Nanobody substitutions against a BrnT family toxin

The binder covered an extended loop and a helix near the C-terminus of a BrnT family toxin from Pseudomonadota, a surface of aromatic and charged side chains and exposed backbone. All structures were computer models, and the effects on binding were predicted from their interfaces, not measured.

Target sequence: MEFEWDEAKRLSNFEKHGIDFVDVGDIWKRPRLDYYVIDFQHGERRVTAIGTINDDDRIVAVVYTMRDRVTRIISLRRARRYERKDYQNAFGRGT

Starting nanobody: EVQLVESGGGVVQPGGSLRLSCVASRIDYIPFTTAWYRQTPGNQRDWLATINGDDRTYYADSVKGRFTVSRDNAKNTVYLQMNSLRPEDTALYYCRDFSLNYWGQGTLVTVSS

Structure prediction before any mutation:
């Protein structure tokens, strides 16, 4: 899986949310819940997905888009309560 | 407005198989990330399987190896193939589409000799 991002956005996202885009690969290695998002300007479709990062299974939300075979990361933040609930419901984590 | 419709439930013997279907009530809607659940009276819905927007699949340990979730976009349908059915699989089965947060009404599966 190849990832890309705007480096300035990576830095600002880290300042704002304390989560670095460089860790995003964990989300694709683990169960991921893809929400469907509305088409963005210029016909670009963005997906909000819920997954986990780091060894402590921190549940996060990532906004991404596909460009050919490369996944472009737009933002990365902690999941909200309802998003964590949906993630747990969608994968059960051993239930 | 948009509803998911489950079908394919019924009565089957232990060890038998059933295939459930999940389709939107609108012909132009294609299910995206879809999950299957089941529920027995007095209990919460239990997650069984999920097919993600990129067609990756995930299964609860209780059904792994017996159930398979799949998608046929030409028919706008998500399936749950259930094999080696057991009496404890008796439940009302639901599908849920996460792109628009829709639930289905459920289809009953009874596994009984």
């Amino acid at each position: 899986m190849e990832f890309e991002w705007d480096e300035a956005k990576r830095l600002s996202n880290f300042e704002k949310h304390g989560i670095d885009f460089v860790d995003v690969g964990d989300i694709w290695k683990r169960p991921r819940l893809d929400y469907y998002v509305i088409d963005f300007q210029h016909g670009e479709r963005r997906v909000t997905a819920i997954g986990t990062i780091n060894d402590d299974d921190r549940i996060v939300a990532v906004v991404y888009t596909m460009r050919d075979r490369v996944t472009r990361i737009i933002s990365l933040r902690r999941a909200r309560r309802y998003e964590r609930k949906d993630y747990q419901n969608a994968f059960g984590r051993g239930t | 407005e948009v509803q998911l419709v489950e079908s394919g439930g019924g009565v089957v013997q232990p060890g038998g198989s059933l295939r459930l279907s999940c389709v939107a009530s609108r012909i132009d809607y294609i299910p995206f990330t879809t999950a299957w659940y089941r529920q027995t009276p007095g209990n919460q819905r239990d997650w069984l399987a999920t097919i993600n927007g990129d067609d990756r699949t995930y299964y609860a340990d209780s059904v792994k190896g017996r159930f398979t979730v799949s998608r046929d976009n030409a028919k706008n349908t998500v399936y749950l193939q259930m094999n080696s059915l057991r009496p404890e699989d008796t439940a009302l089965y639901y599908c849920r589409d996460f792109s628009l947060n829709y639930w289905g009404q459920g289809t009953l599966v009874t596994v009984s000799s």

Numbering is sequential along each chain, not by an antibody scheme. At the start, the binder's CDR1 and CDR2 lay along the loop around target D34, while its framework and CDR3 met the helix around target A90. Each variant was made from and compared with the reference, the best design up to that point. Residues belong to the binder unless marked as the target's.

Variant 1 combined T33V and R56W. T33 had packed against target L33 and hydrogen-bonded to the target D34 backbone, and R56 had bonded to the target W28 backbone. The variant was predicted to associate far less readily than the reference. No reliable pose emerged, possibly because both substitutions removed polar groups serving the target's backbone.

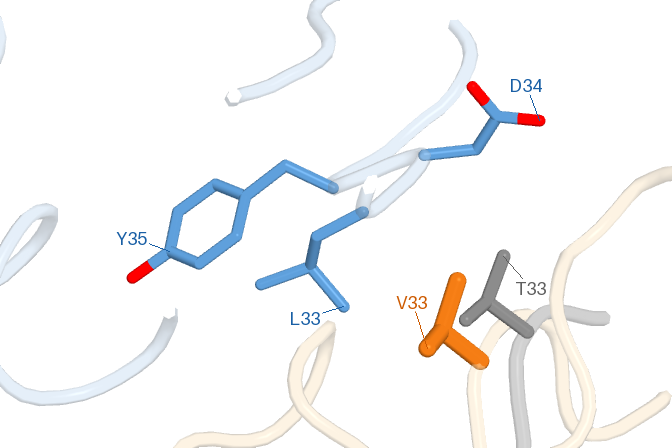
T33V beside target L33, D34 and Y35, with the old side chain gray, the new one orange and target residues blue. In every panel, a dashed line is a polar contact in that particular model; some don't hold up in repeat predictions, and the text doesn't count them.

Variant 2 carried F32G and N52D. F32 had rested on target D34, Y35 and Y36, and N52 had hydrogen-bonded to target R32 and D34. Predicted binding was preserved, and the reference stayed. G32 only grazed target Y36 and D52 target R32, while R56 gained a bond to the target R30 backbone. Neither original side chain seemed essential.

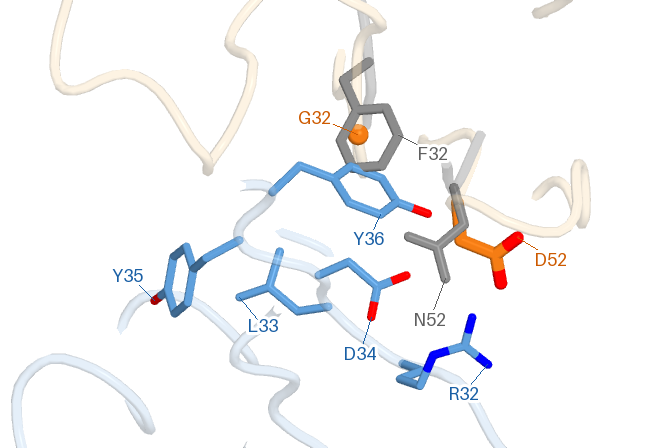
F32G and N52D beside target R32 through Y36.

Variant 3 paired T33I, at the threonine bonded to the target D34 backbone, with S99N, at a serine touching target Y36. A large loss in affinity was expected, and the pose was uncertain. Isoleucine, like valine, lacks threonine's hydroxyl, a plausible cause, although S99N could have contributed.

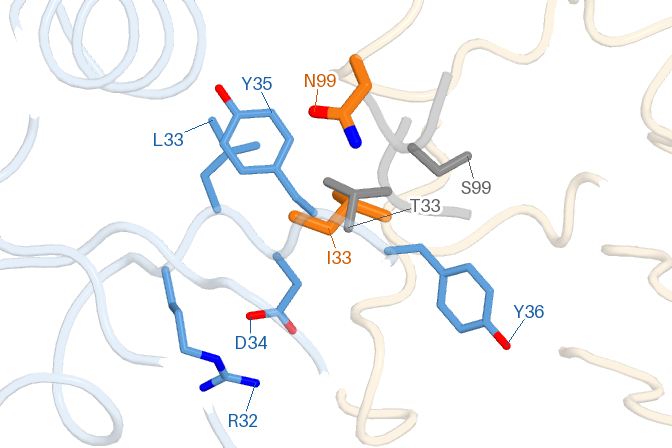
T33I and S99N beside target R32 through Y36.

Variant 4 carried N52D and S99Q, replacing residues that had met target R32 and D34, and target Y36, respectively. It was predicted to associate about as readily as the reference and was not kept. Q99 lay against target Y35 and Y36 and bonded to the latter's backbone, perhaps offsetting the hydrogen bonds lost at position 52.

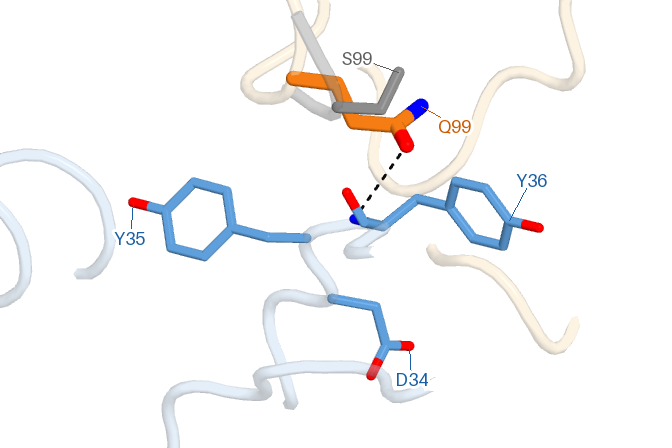
S99Q beside target D34, Y35 and Y36.

Variant 5 introduced F32W and G53Y. F32 had covered target D34 through Y36, and G53 had just brushed target D34. Predicted binding was diminished. Two larger rings may have crowded the loop, but there was no dependable pose to confirm this.

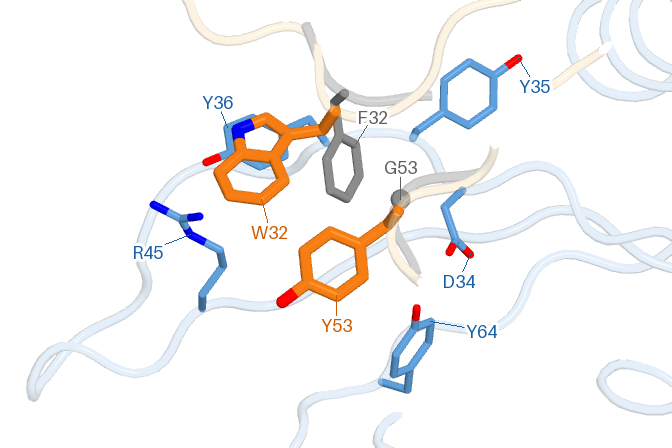
F32W and G53Y overlaid on the reference pose, near target D34, Y35, Y36 and R45.

Variant 6 combined N52M and F98Y. N52 had bonded to target R32 and D34, and F98 had contacted target L33, Y35, D86 and A90. A gain in affinity was predicted, and this became the reference. M52 settled against target P31, R32 and F91, and Y98 kept the old ring's contacts except target Y35. R56 gained a bond to the target K29 backbone, while T33 lost its bond to target D34 and the D54 and R96 salt bridges disappeared. Methionine's nonpolar packing may have outweighed these losses, though the substitutions were not tested separately.

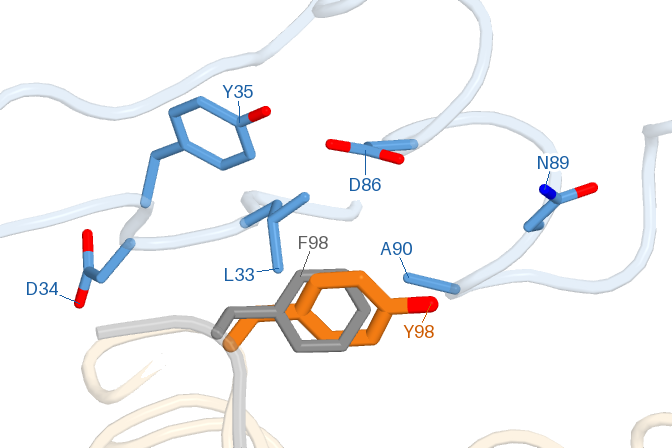
F98Y among target L33, Y35, D86 and A90.

Variant 7 carried Y58N and Y98K. Y58 had lain on target P31 and F91, and Y98 on target L33, D86 and A90. The variant was predicted to associate much less readily, and could not be placed reliably. Removing both rings probably left too little nonpolar contact.

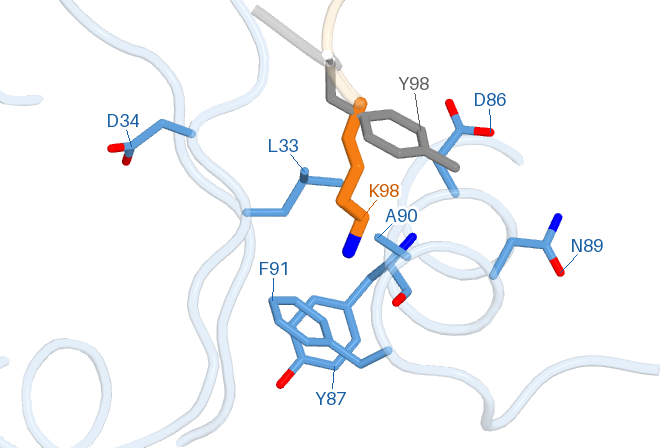
Y98K overlaid on the reference pose, near target L33, D86 and A90.

Variant 8 introduced F32R and Y98R. F32 had by then been touching target D34 and V47, and Y98 had spanned loop and helix. Predicted binding was sharply diminished, with no trustworthy pose. Nearby acids, target D34 and D86, apparently did not make arginine a good replacement for at least one ring.

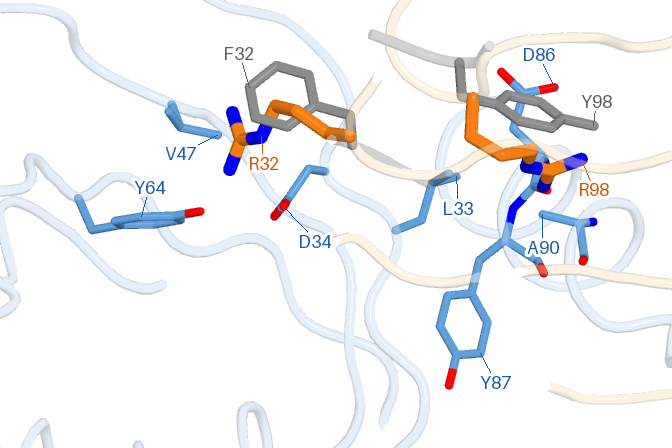
F32R and Y98R overlaid on the reference pose, near target L33, D34, V47 and D86.

Variant 9 paired T50V with Y98M. T50 had bonded to the target A90 backbone and touched target F91, while Y98 had met target L33, D86 and A90. A large loss in affinity was expected, and the pose was unresolved. Valine lacks the hydroxyl and methionine the flat ring, and either could have mattered.

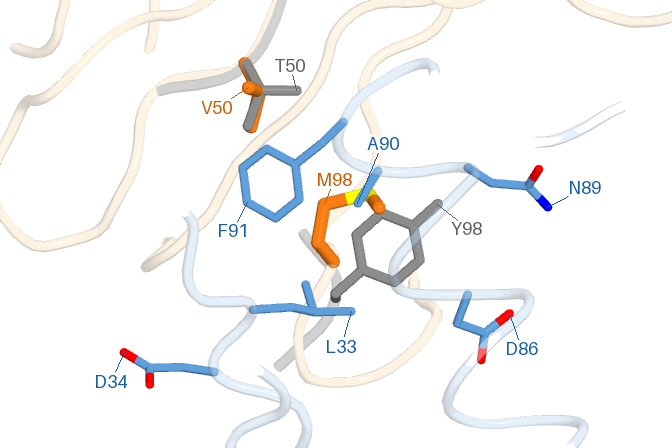
T50V and Y98M overlaid on the reference pose, near target L33, D86, A90 and F91.

Variant 10 combined I30E and T33I. I30 had made no steady contact, whereas T33 had touched target L33 and bonded to the target R32 backbone. Association was predicted to be far poorer, and no convincing pose formed. The missing hydroxyl was again the likelier cause.

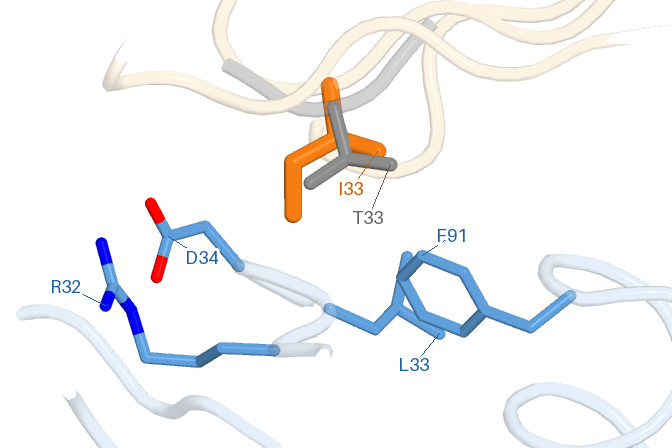
T33I overlaid on the reference pose, near target R32, L33 and D34.

Variant 11 carried F32G and G53L. F32 had rested on target D34 and V47, and G53 had lacked a steady partner. Predicted binding was enhanced, and this became the reference. L53 packed against target D34, and G32 only skimmed the loop. T33 gained side-chain and main-chain bonds to the target D34 backbone, and D54 recovered its salt bridge with target R32, although W47 and R56 each gave up a contact. Removing the ring may have let the backbones approach, but F32G had brought no predicted gain in variant 2, so its partners probably mattered.

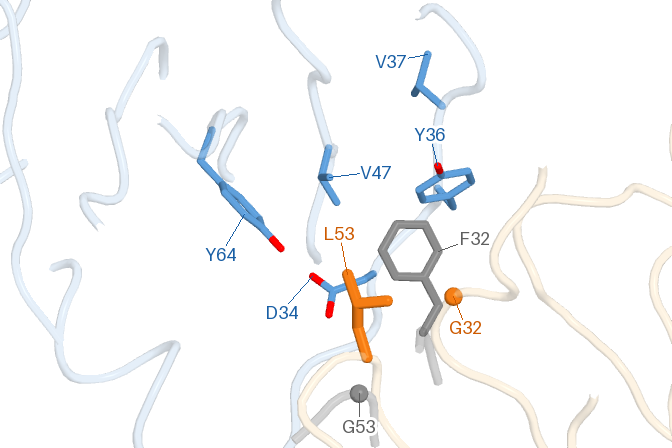
F32G and G53L near target D34, Y36 and V47.

Variant 12 introduced T33I and R56D. T33 had bonded to the backbone of target R32 and D34, and R56 to that of target W28 and R30. A steep loss in affinity was predicted, with the pose in doubt. Aspartate would relieve like-charge repulsion from target R32, but neither new side chain could donate the old hydrogen bonds.

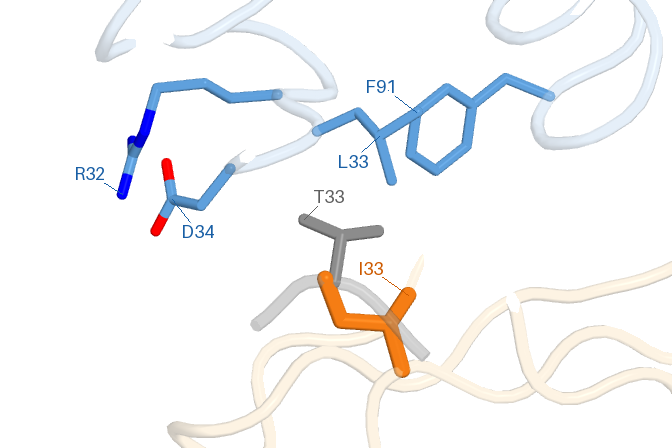
T33I beside target R32, L33 and D34.

Variant 13 combined L53T and L100E. L53 had packed against target D34, and L100 had made no steady contact. The variant was predicted to associate more readily and became the reference. T53 kept the packing and hydrogen-bonded to target R32 and D34, while E100 found no lasting partner. D28 and I30 paired backbone to backbone with target D39 and V37, respectively, though S99 lost its target Y35 contact and target Y36 bond. A hydroxyl plausibly suited the charged pair better than leucine, but an indirect effect of E100 was not excluded.

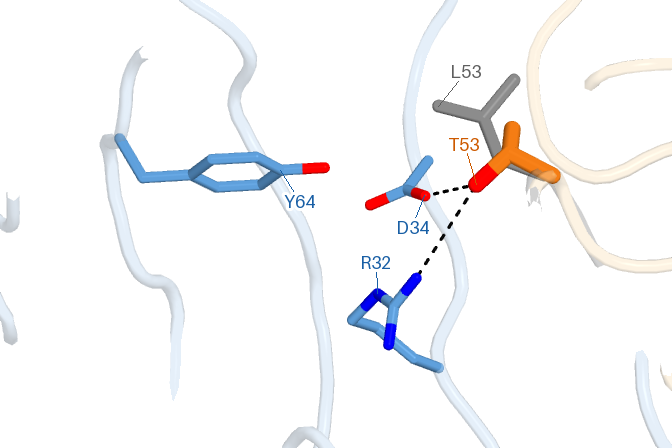
L53T beside target R32 and D34.

Variant 14 carried R26V and M52F. R26 had only brushed target I38, while M52 had nestled against target P31, R32 and F91. Predicted binding was greatly diminished, without a reliable pose. A rigid ring may not have fitted where flexible methionine did.

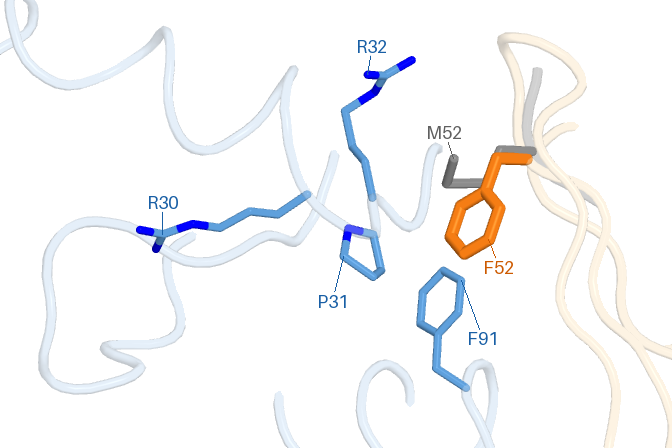
M52F overlaid on the reference pose, near target P31, R32 and F91.

Variant 15 paired Y29I with S99D, at two residues that had both touched target Y36. A large loss in affinity was expected, and placement was uncertain. Losing a ring or adding a charge beside that tyrosine could have been responsible.

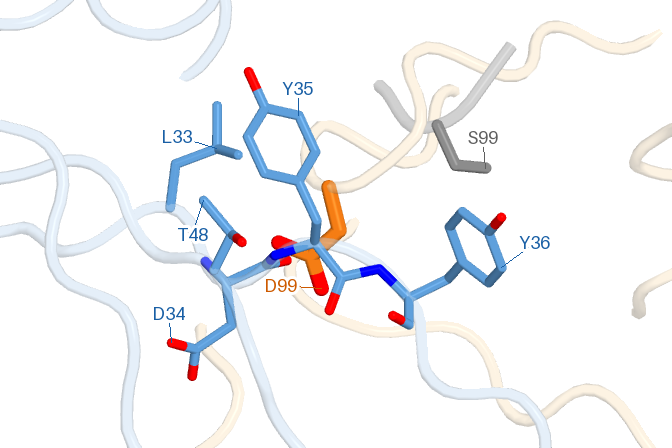
S99D overlaid on the reference pose, near target D34, Y35 and Y36.

Variant 16 introduced R26K and G32K. R26 had grazed target I38, and G32 target D34 through Y36. The variant was predicted to associate far less readily, with no dependable pose. R26K was conservative, so suspicion fell on K32 obstructing the closely paired backbones.

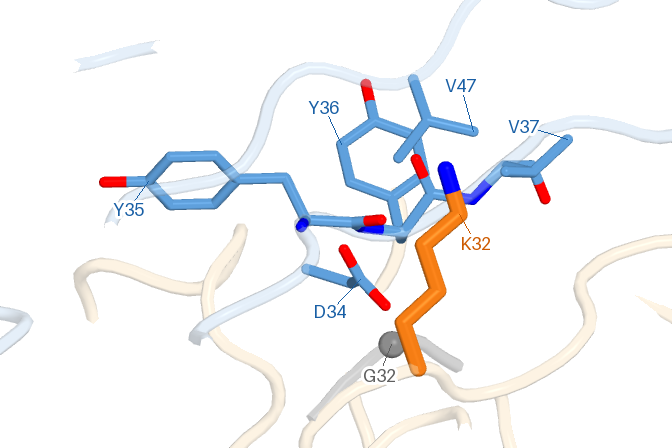
G32K overlaid on the reference pose, near target D34 through V37.

Variant 17 combined Y29F and T33M. Y29 had lain on target Y36, and T33 had touched target L33 and bonded to the backbone on either side. Predicted binding was strongly diminished, and the pose was unsettled. Phenylalanine kept the ring, making T33M the likelier cause.

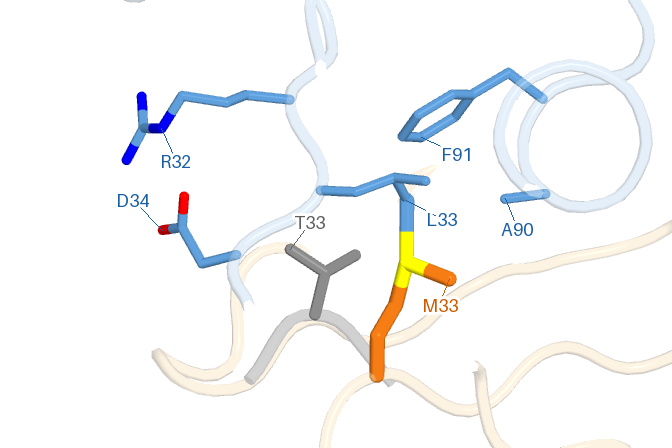
T33M beside target R32, L33 and D34.

The best design was variant 13, which differed from the start by F32G, N52M, G53T, F98Y and L100E. It was predicted to bind far better than the start, with a confidently modelled interface.

Final nanobody: EVQLVESGGGVVQPGGSLRLSCVASRIDYIPGTTAWYRQTPGNQRDWLATIMTDDRTYYADSVKGRFTVSRDNAKNTVYLQMNSLRPEDTALYYCRDYSENYWGQGTLVTVSS

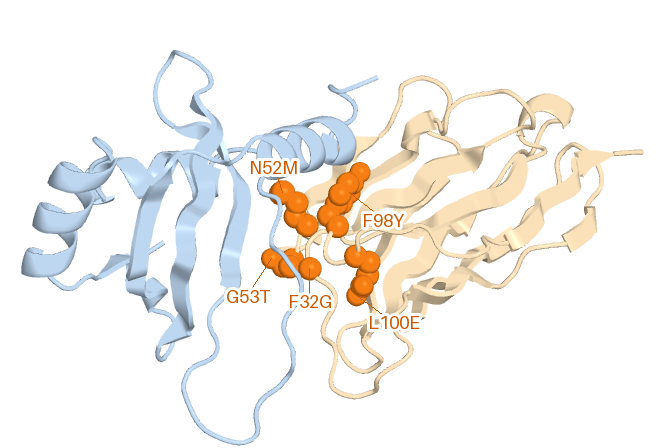
The final complex, with the target pale blue, the binder pale orange and side chains differing from the start as orange spheres.

The predictions favored a binder that satisfied the target's exposed backbone. D28, I30 and T33 paired with the loop through their main chains, T33 and R56 added side-chain bonds, and Y37, W47 and T50 bonded to the backbone of target N89 and A90. Target P31 and F91 suited flexible, nonpolar M52 and aromatic Y58, while target R32 and D34 suited small, polar T53, with D54 pairing with the arginine. An aromatic ring at position 98 joined loop to helix, and Y29 and S99 met target Y36.

The predictions argued against nonpolar replacements for T33, loss of the ring at 98, tryptophan or basic residues at 32, and rings at 52 or 53. Because every variant carried two substitutions, these remained inferences, best supported for T33 and position 98.